The starting design is a nanobody, a single antibody domain of 121 residues. It sits on a patch of FixL, a sensor protein from Alphaproteobacteria, where a helix rich in tryptophan and positive charge lies beside strands with exposed edges. No laboratory measurement stands behind anything here: the structures and the effects on binding are all computational predictions.

Target, FixL (possibly one domain of it): MDGAFYETLVASLPEAVVVSTPDGRIVYVNGALEDLLGYKAAELEGAEIQTLVPRQPGQRADPMKWLTRWAGEGLQNQSRYLDLTGRTKDGLEMPVDVRVSEATFDGEKRFIISVRDHSARRDEMVRTKERHLLMSRILAVAADAIISVDAAQHITFFNLTAEKMFGYSAEEVMGKSLDMLLPDRFRKHHGKEIEDFAKSKQASRFMNERGAVVGLRKDGTEFPVEATITKVTSGGKPTFTAHIREKAVTS
Starting design: QVQLQESGGGLEQPGGSLRLSCATSGVTSGFSGMGWYRQAPGKQRELVATFFTDLGTGYADFVEGRFTISRDNAKNTVYLQMNGLRPEDTAVYYCHAYDVDDDIYLTSEYWGQGTQVTVSS

The two are predicted to dock like this:
């Protein structure tokens, strides 16, 4: 393969790419790198790769020995990344996610280095964690009983209102079949209804459309409920969440 | 003589957090790198995170942003903040340090005794 092959391959990538020699000399950068760090490719050709990172006075270790160990000559065969600080032409420092691999071209080793701006991704991961914690707390104190099940209809979430309504603690029911909350006569039909809902394109369903929905308390008492079930897929695994209210009995 | 002492392991729930510490003694200058490896029963020791003096940090992909390595320069101590713990994170966690003598290309490696992290299933 010749230099045109590398240029064609990496020029099509949306990700910033640098190719270097083992001794740290830049031989190629793509347009995405020019945009990310503010250099023209001609400025970087032949330059040391250290131009792209902050330099520290008194640095003792040879960074290229370190990079060689990291890229594939080390003892580890695992997927990994570097969290580094990149330096733009204007001197702006920015967090970057870096991945390094080796390739051989005409018997000579090359490092292929992908660079990704990590600042927006880091902020988004923090916001996602905070959002998840807030949502869990809102669900725990909701006025409705909230019960989630996995695809096998085993209970994965049971809020405080559900504990009061059904007479079980969340600890008692976690991982067990939803069937324990239903009179025996409804269990087969209910399981079928959830399976049919799982296959439908509907995001939610009011379960009372086909008649009364009945819950079973721990003490054996049956009680009428209104239930709406919602389907959510996360990581390719569907979960089903029911919002349940106990109906008032009218004489 | 160089010694590495881990602490901070223990038993935790899924989604929980732990902070591992590695204190160093017997060294007057820093190391070229320090970090954390882990070993589950019947598996090979694997990288978790490493700090490269004056360069940056590296992480195994399974970390997925959940763990953060850091250093207290005043105390010669390296930390691993572990958040979002999962049952598959159960392992013995080892502090690791190395030093490279550029003049003669020698690498000296040092390992701690390990600290157990257990995440209930």
């Amino acid at each position: 393969m010749d230099g045109a092959f590398y240029e064609t391959l990496v020029a099509s990538l949306p990700e910033a790419v640098v190719v270097s020699t083992p001794d740290g000399r830049i031989v190629y950068v793509n347009g995405a790198l020019e945009d990310l760090l503010g250099y023209k490719a001609a400025e970087l050709e032949g330059a040391e790769i250290q131009t792209l990172v902050p330099r520290q006075p008194g640095q003792r270790a040879d960074p290229m020995k370190w990079l060689t160990r990291w890229a594939g000559e080390g003892l580890q065969n695992q997927s990994r990344y570097l969290d580094l600080t990149g330096r733009t032409k204007d001197g702006l420092e920015m967090p970057v996610d870096v991945r390094v691999s080796e390739a051989t071209f005409d018997g000579e080793k090359r490092f292929i280095i992908s660079v990704r701006d990590h600042s927006a991704r880091r902020d988004e991961m923090v916001r996602t964690k905070e959002r998840h914690l807030l949502m869990s707390r809102i669900l725990a104190v909701a006025a409705d009983a909230i019960i989630s099940v996995d695809a096998a209809q085993h209970i994965t979430f049971f809020n405080l209102t559900a504990e009061k309504m059904f007479g079980y603690s969340a600890e008692e029911v976690m991982g067990k079949s939803l069937d324990m909350l239903l009179p025996d006569r409804f269990r087969k039909h209910h399981g079928k209804e959830i399976e049919d809902f799982a296959k439908s394109k509907q995001a939610s369903r009011f379960m009372n459309e086909r008649g009364a929905v009945v819950g079973l308390r721990k003490d054996g008492t049956e009680f009428p409920v209104e239930a709406t079930i919602t389907k959510v897929t996360s990581g390719g695994k569907p979960t089903f969440t029911a919002h349940i209210r106990e109906k008032a009995v009218t004489s | 003589q160089v010694q590495l002492q881990e602490s901070g392991g223990g038993l935790e729930q899924p989604g929980g957090s732990l902070r591992l510490s590695c204190a160093t003694s017997g060294v007057t200058s820093g190391f070229s790198g320090m970090g954390w490896y882990r070993q589950a029963p019947g598996k090979q020791r694997e990288l978790v995170a490493t700090f490269f003096t004056d360069l940056g940090t590296g992480y195994a992909d399974f970390v997925e942003g959940r763990f953060t390595i850091s250093r207290d320069n005043a105390k010669n101590t390296v930390y691993l903040q572990m958040n979002g713990l999962r049952p598959e994170d159960t392992a013995v966690y080892y502090c690791h340090a190395y030093d490279v003598d550029d003049d003669i290309y020698l690498t000296s490696e040092y390992w701690g005794q390990g600290t157990q992290v257990t995440v209930s299933s």

Numbering runs straight along each chain as shown, not by an antibody scheme. How does the binder hold on? In the model, its second loop, CDR2, does much of the work. F52 lies against the target's W66, W70 and L82, and L55 against W66. T57 and Y59 pair backbone to backbone with the target's D83 and Y81, and the Y59 ring also rests on both. Just past the loop, D61 pairs with S79 and forms a salt bridge with R99. Framework residue L47 covers W70 and bonds to Q78 through its backbone. From the third loop, CDR3, Y105 meets K65 and E109 pairs its charge with R69. This is the first baseline, and a replacement joins it only when the new design is predicted to be better.

Begin in CDR2 with F52Y/L55Y. F52 covers W66, W70 and L82, while L55 rests on W66; both become tyrosine, an aromatic ring with a hydroxyl. Classify the F52Y/L55Y variant as affinity-enhancing, affinity-reducing or neutral toward the target.

Result: Affinity-reducing, by a large predicted margin; the baseline stays. The model finds no placement it trusts for either tyrosine. A likely reason is that two added polar groups suit this greasy surface poorly, but the pair doesn't show which one matters more.

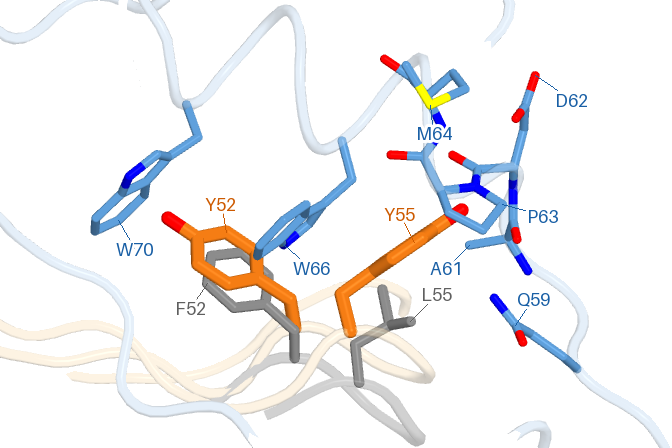
Close-up of F52Y/L55Y laid onto the earlier pose, with the old side chains gray, the new ones orange and target residues including P63, W66 and W70 blue. Here and below, any dashes link polar atoms that lie close in one sampled model; the text counts only contacts that most of the models share.

Now G30S/I104V. G30, in the first loop, CDR1, and I104, in CDR3, both lack a steady contact with the target. One gains a small hydroxyl; the other loses a little bulk. How would you rate G30S/I104V as a modification to the binder's binding?

Result: Beneficial, most likely, and plainly so in the prediction. Both replacements enter the baseline. S30 only grazes the target's R60, while V104 now lies against K65 and R69. Elsewhere L55 adds L84, and Y98 and V100 both reach W66. Perhaps the slimmer valine lets CDR3 settle closer, though the two changes were not separated.

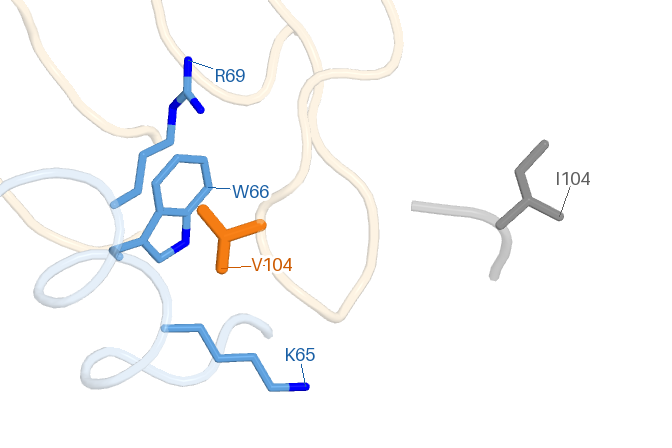
Close-up of I104V, with the old binder laid onto the new pose, near the target's K65, W66 and R69.

Next, L55P/Y98R. L55, in CDR2, rests on W66 and L84; Y98, in CDR3, rests on W66. Proline is compact and rigid, and arginine is long and positively charged. Would you expect L55P/Y98R to loosen this binder's hold on the target?

Result: Yes, it is predicted to loosen, and by a lot. The baseline is unchanged. Neither new residue gets a dependable position. Arginine brings positive charge to a neighborhood that already holds K65 and R69, which may repel it, but the proline could be equally to blame.

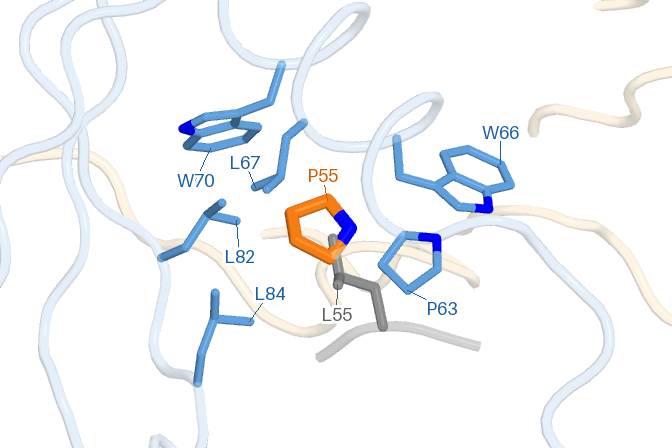
Close-up of L55P laid onto the earlier pose, among target residues including W66, W70, L82 and L84.

Stay at that CDR2 position, with L55F alone. The leucine covers W66 and L84, and phenylalanine offers a larger, wholly nonpolar ring. Rate L55F: helps, hurts or neutral?

Result: Helps, by a plain predicted margin, so F55 joins the baseline. The ring now reaches P63, W66, L67, L82 and L84. A backbone bond from the binder's D54 to the target's Q59 disappears, yet the design still comes out ahead. The probable reason is size without polarity: more greasy surface covered on both sides.

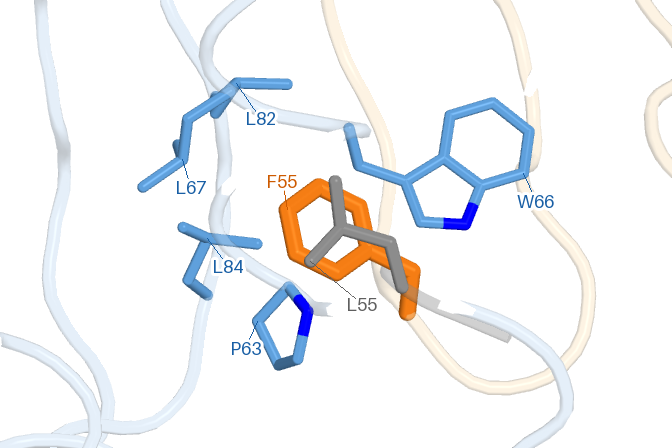
Close-up of L55F, with the target's P63, W66, L67, L82 and L84.

What about Y59N, at the end of CDR2? Y59 pairs with Y81 through its backbone and lays its ring on Y81 and D83. Asparagine is smaller and polar, with no ring. Classify the Y59N variant as affinity-enhancing, affinity-reducing or neutral toward the target.

Result: Affinity-reducing, plainly, in the prediction, and Y59 remains. The backbone pairing survives, N59 still touches Y81 and bonds to D83, and D54 recovers its bond to Q59. Against that, V104 lets go of W66. The new hydrogen bonds seem not to repay the loss of the aromatic surface.

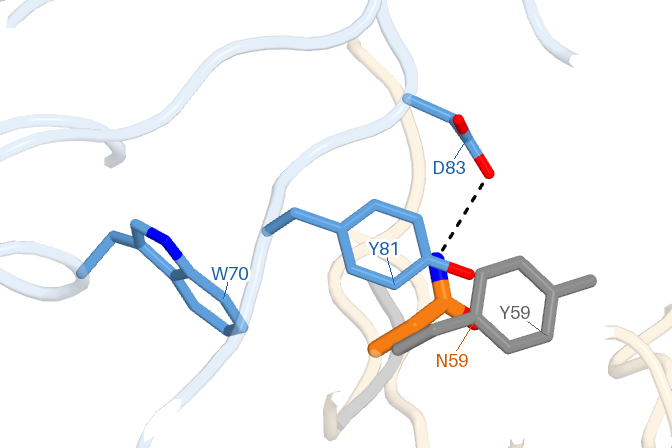
Close-up of Y59N, with the target's W70, Y81 and D83.

Turn to charge, with D102K in CDR3. D102 makes only a light contact with the target's K65, and lysine reverses its sign. How would you rate D102K as a modification to the binder's binding?

Result: Harmful, most likely, and severely so. The baseline keeps D102. K102 has no position the model will vouch for. Like charges repel, and with K65 and R60 nearby, that is a reasonable suspicion.

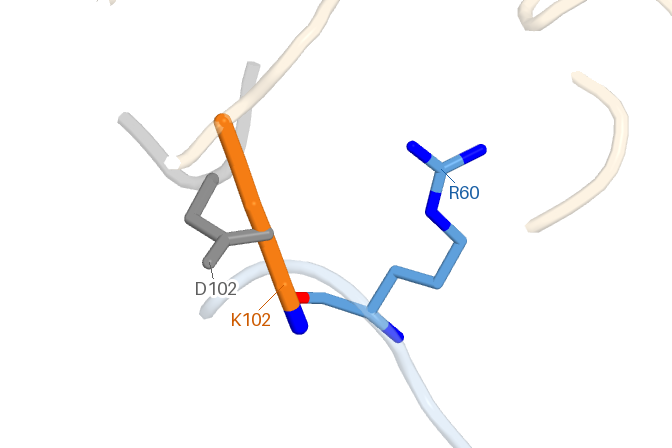
Close-up of D102K laid onto the earlier pose, near the target's R60.

A gentler change, D54N, lies in CDR2. D54 makes slight contact with the target's Q59; asparagine has nearly the same size but no charge. Would you expect D54N to loosen this binder's hold on the target?

Result: Yes, with a large predicted loss, so D54 stays. The model can't place N54 reliably. The missing negative charge is the obvious difference, but so slight a contact doesn't explain so large a fall.

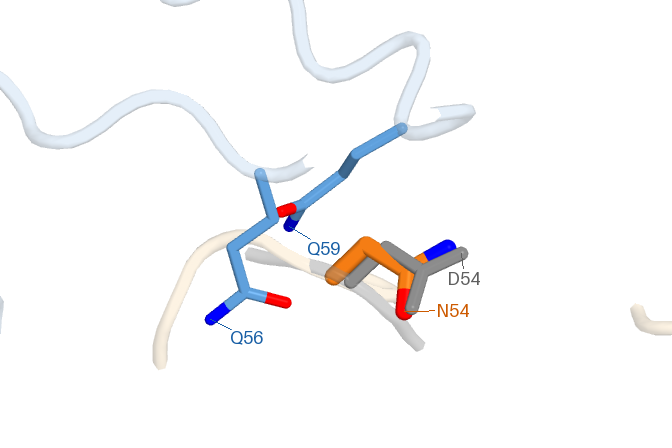
Close-up of D54N, with the target's Q56 and Q59.

Back in CDR3, consider Y98F. Y98 rests on W66, and the replacement keeps the ring while removing its hydroxyl. Rate Y98F: helps, hurts or neutral?

Result: Neutral, as predicted binding goes; the baseline keeps Y98. F98 still lies on W66, though Y59 loses its contact with D83. The ring appears to matter here more than the hydroxyl.

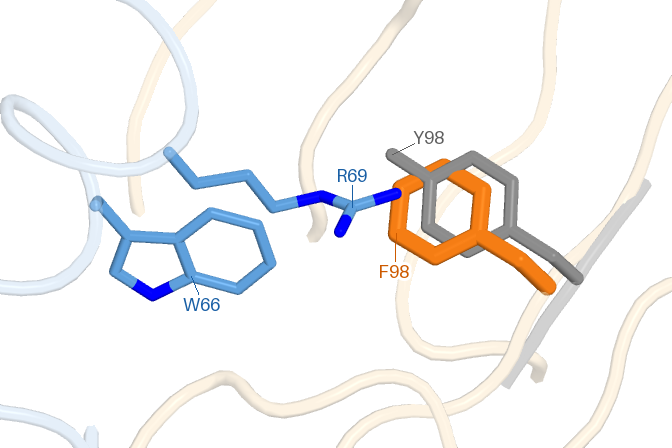
Close-up of Y98F, with the target's W66 and R69.

Two positions along, V100Y. V100 is a small nonpolar side chain resting on W66, and tyrosine is much larger. Classify the V100Y variant as affinity-enhancing, affinity-reducing or neutral toward the target.

Result: Affinity-reducing, by a plain predicted margin, and V100 remains. Y100 does touch W66, and D102 even gains a salt bridge with R60, but Y98 loses W66. Perhaps the bulkier residue crowds its neighbor out.

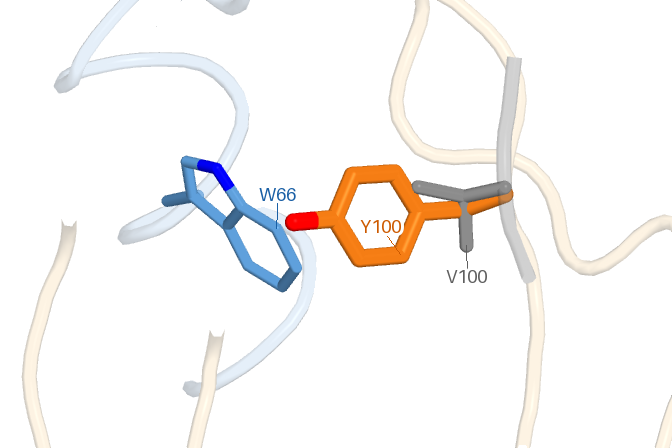
Close-up of V100Y, with the target's W66.

Now F55L/D102E. F55, in CDR2, covers P63, W66, L67, L82 and L84; D102, in CDR3, brushes K65. One replacement restores leucine, and the other keeps the negative charge on a longer side chain. How would you rate F55L/D102E as a modification to the binder's binding?

Result: Harmful, most likely, and by a large margin; neither is kept. Neither residue can be placed with confidence. Leucine at 55 served an earlier baseline, which was only plainly weaker in prediction, so suspicion falls on D102E or on the combination. The extra length may fit badly.

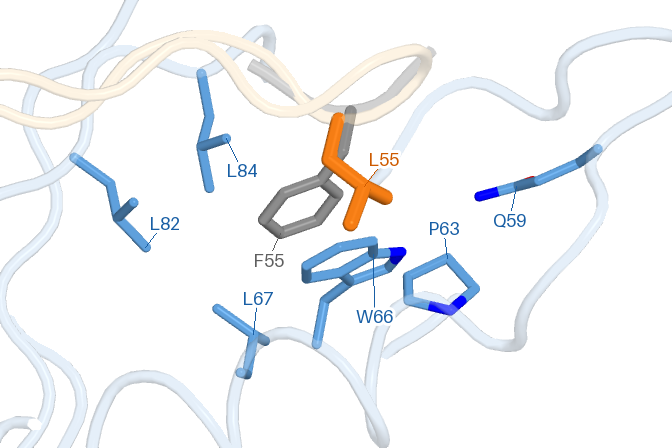
Close-up of F55L laid onto the earlier pose, among target residues including P63, W66, L67 and L84.

Y98F returns with a partner, as Y98F/V104G. Y98 rests on W66, while V104 touches K65, W66 and R69. Glycine gives up the whole of valine's side chain. Would you expect Y98F/V104G to loosen this binder's hold on the target?

Result: No, it is predicted to tighten it, plainly, and both replacements enter the baseline. F98 now lies on R69, and G104 merely skims K65, T68 and R69. Meanwhile L47 gains L75, F52 gains R69 and V100 gains K65. Since Y98F alone was neutral, the benefit seems to need V104G, possibly because glycine makes room for its neighbors. V104G was not tested alone.

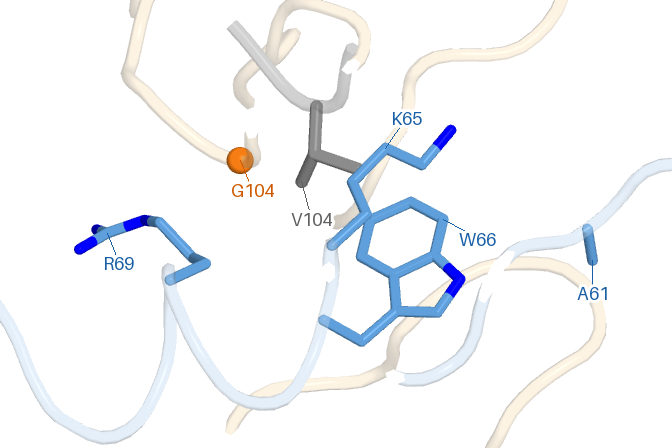
Close-up of V104G, with the target's A61, K65, W66 and R69.

Consider T57A/D99N. T57, in CDR2, pairs with D83 backbone to backbone; D99, in CDR3, has no steady contact. Alanine drops a hydroxyl, and asparagine drops a charge. Rate T57A/D99N: helps, hurts or neutral?

Result: Neutral, in the prediction, and the baseline stands. A57 keeps the backbone pairing, and N99 still touches nothing steadily. The bond at 57 doesn't depend on the side chain, which probably explains the tolerance.

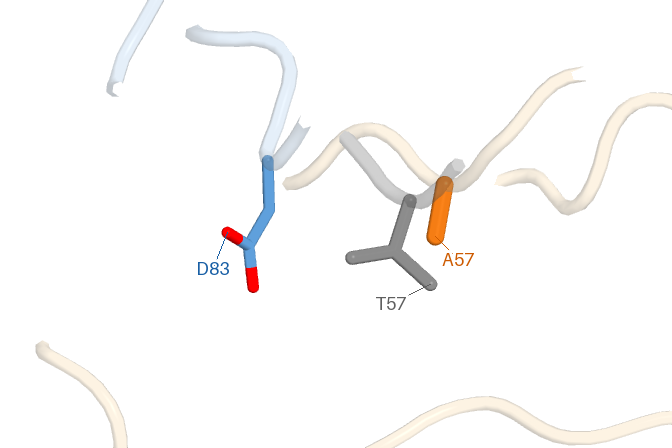
Close-up of T57A, with the target's D83.

And D99N by itself? D99 still has no steady partner on the target. Classify the D99N variant as affinity-enhancing, affinity-reducing or neutral toward the target.

Result: Neutral, by prediction, so D99 stays. N99 finds no steady contact either. A side chain this far from the target has little to lose when its charge goes.

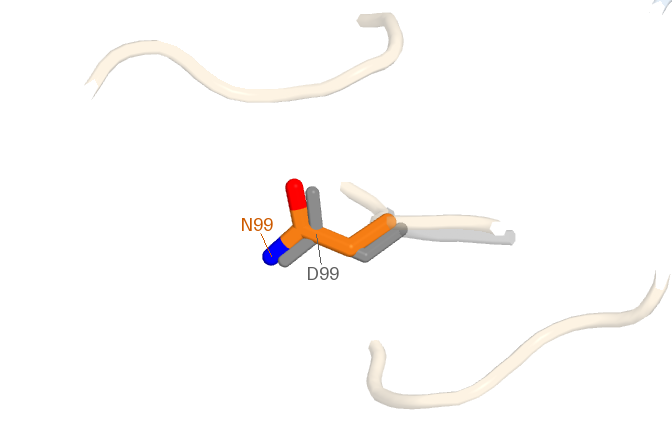
Close-up of D99N, with the old binder laid onto the new pose and no target residue close enough to be drawn.

Finally, G56N/Y59M, both in CDR2. G56 skims D83 and L84; Y59 pairs with Y81 through its backbone and rests its ring there. Asparagine adds a side chain where there was none, and methionine swaps the ring for a flexible chain. How would you rate G56N/Y59M as a modification to the binder's binding?

Result: Harmful, most likely, with a large predicted loss, and the baseline holds. Neither residue settles into a credible position. Losing the ring fits the earlier setback with Y59N, but added bulk at 56 may contribute, and the pair can't divide the blame.

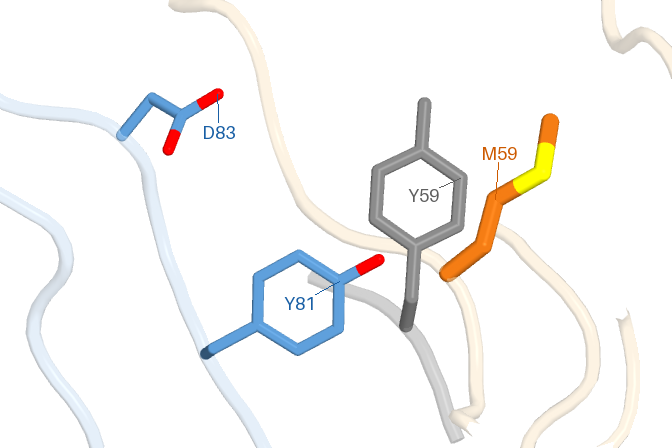
Close-up of Y59M, with the target's Y81 and D83.

The best design overall therefore carries G30S, L55F, Y98F and I104G relative to the start, and is predicted to bind far better. Its modelled interface earns only moderate confidence.

Final design: QVQLQESGGGLEQPGGSLRLSCATSGVTSSFSGMGWYRQAPGKQRELVATFFTDFGTGYADFVEGRFTISRDNAKNTVYLQMNGLRPEDTAVYYCHAFDVDDDGYLTSEYWGQGTQVTVSS

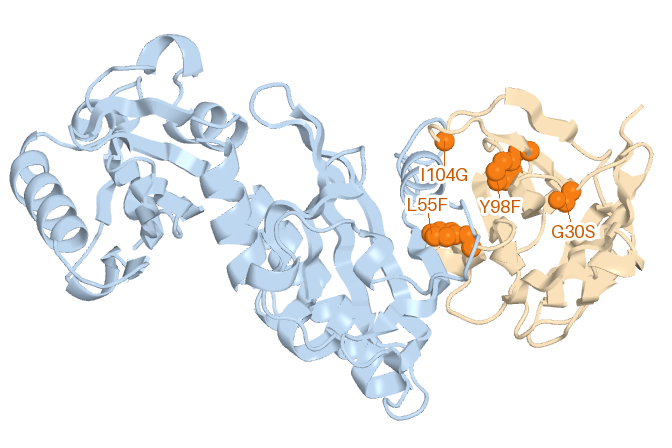
The whole final complex, with the target pale blue, the binder pale orange and the side chains that differ from the start shown as orange spheres.

So what does this target want from a binder? Above all, the predictions favor a nonpolar cover over W66, W70 and the neighboring leucines. F52 and F55 supply it: phenylalanine beats leucine at 55, while tyrosine at both positions together fares badly. Beside them, the strand edge wants a backbone partner. T57 can lose its side chain and still serve, but Y59 should keep its ring. D61, paired with S79 and R99, looks valuable, though no replacement tested it.

In CDR3, the predictions favor an aromatic ring at 98, a small nonpolar residue at 100 and, with less certainty, glycine at 104. Aspartate is the safest choice at 102, and also at 54, where the reason remains unclear. What to avoid is added positive charge near R60, K65 and R69, and extra bulk where CDR3 packs closely. Position 99, away from the target, leaves more freedom.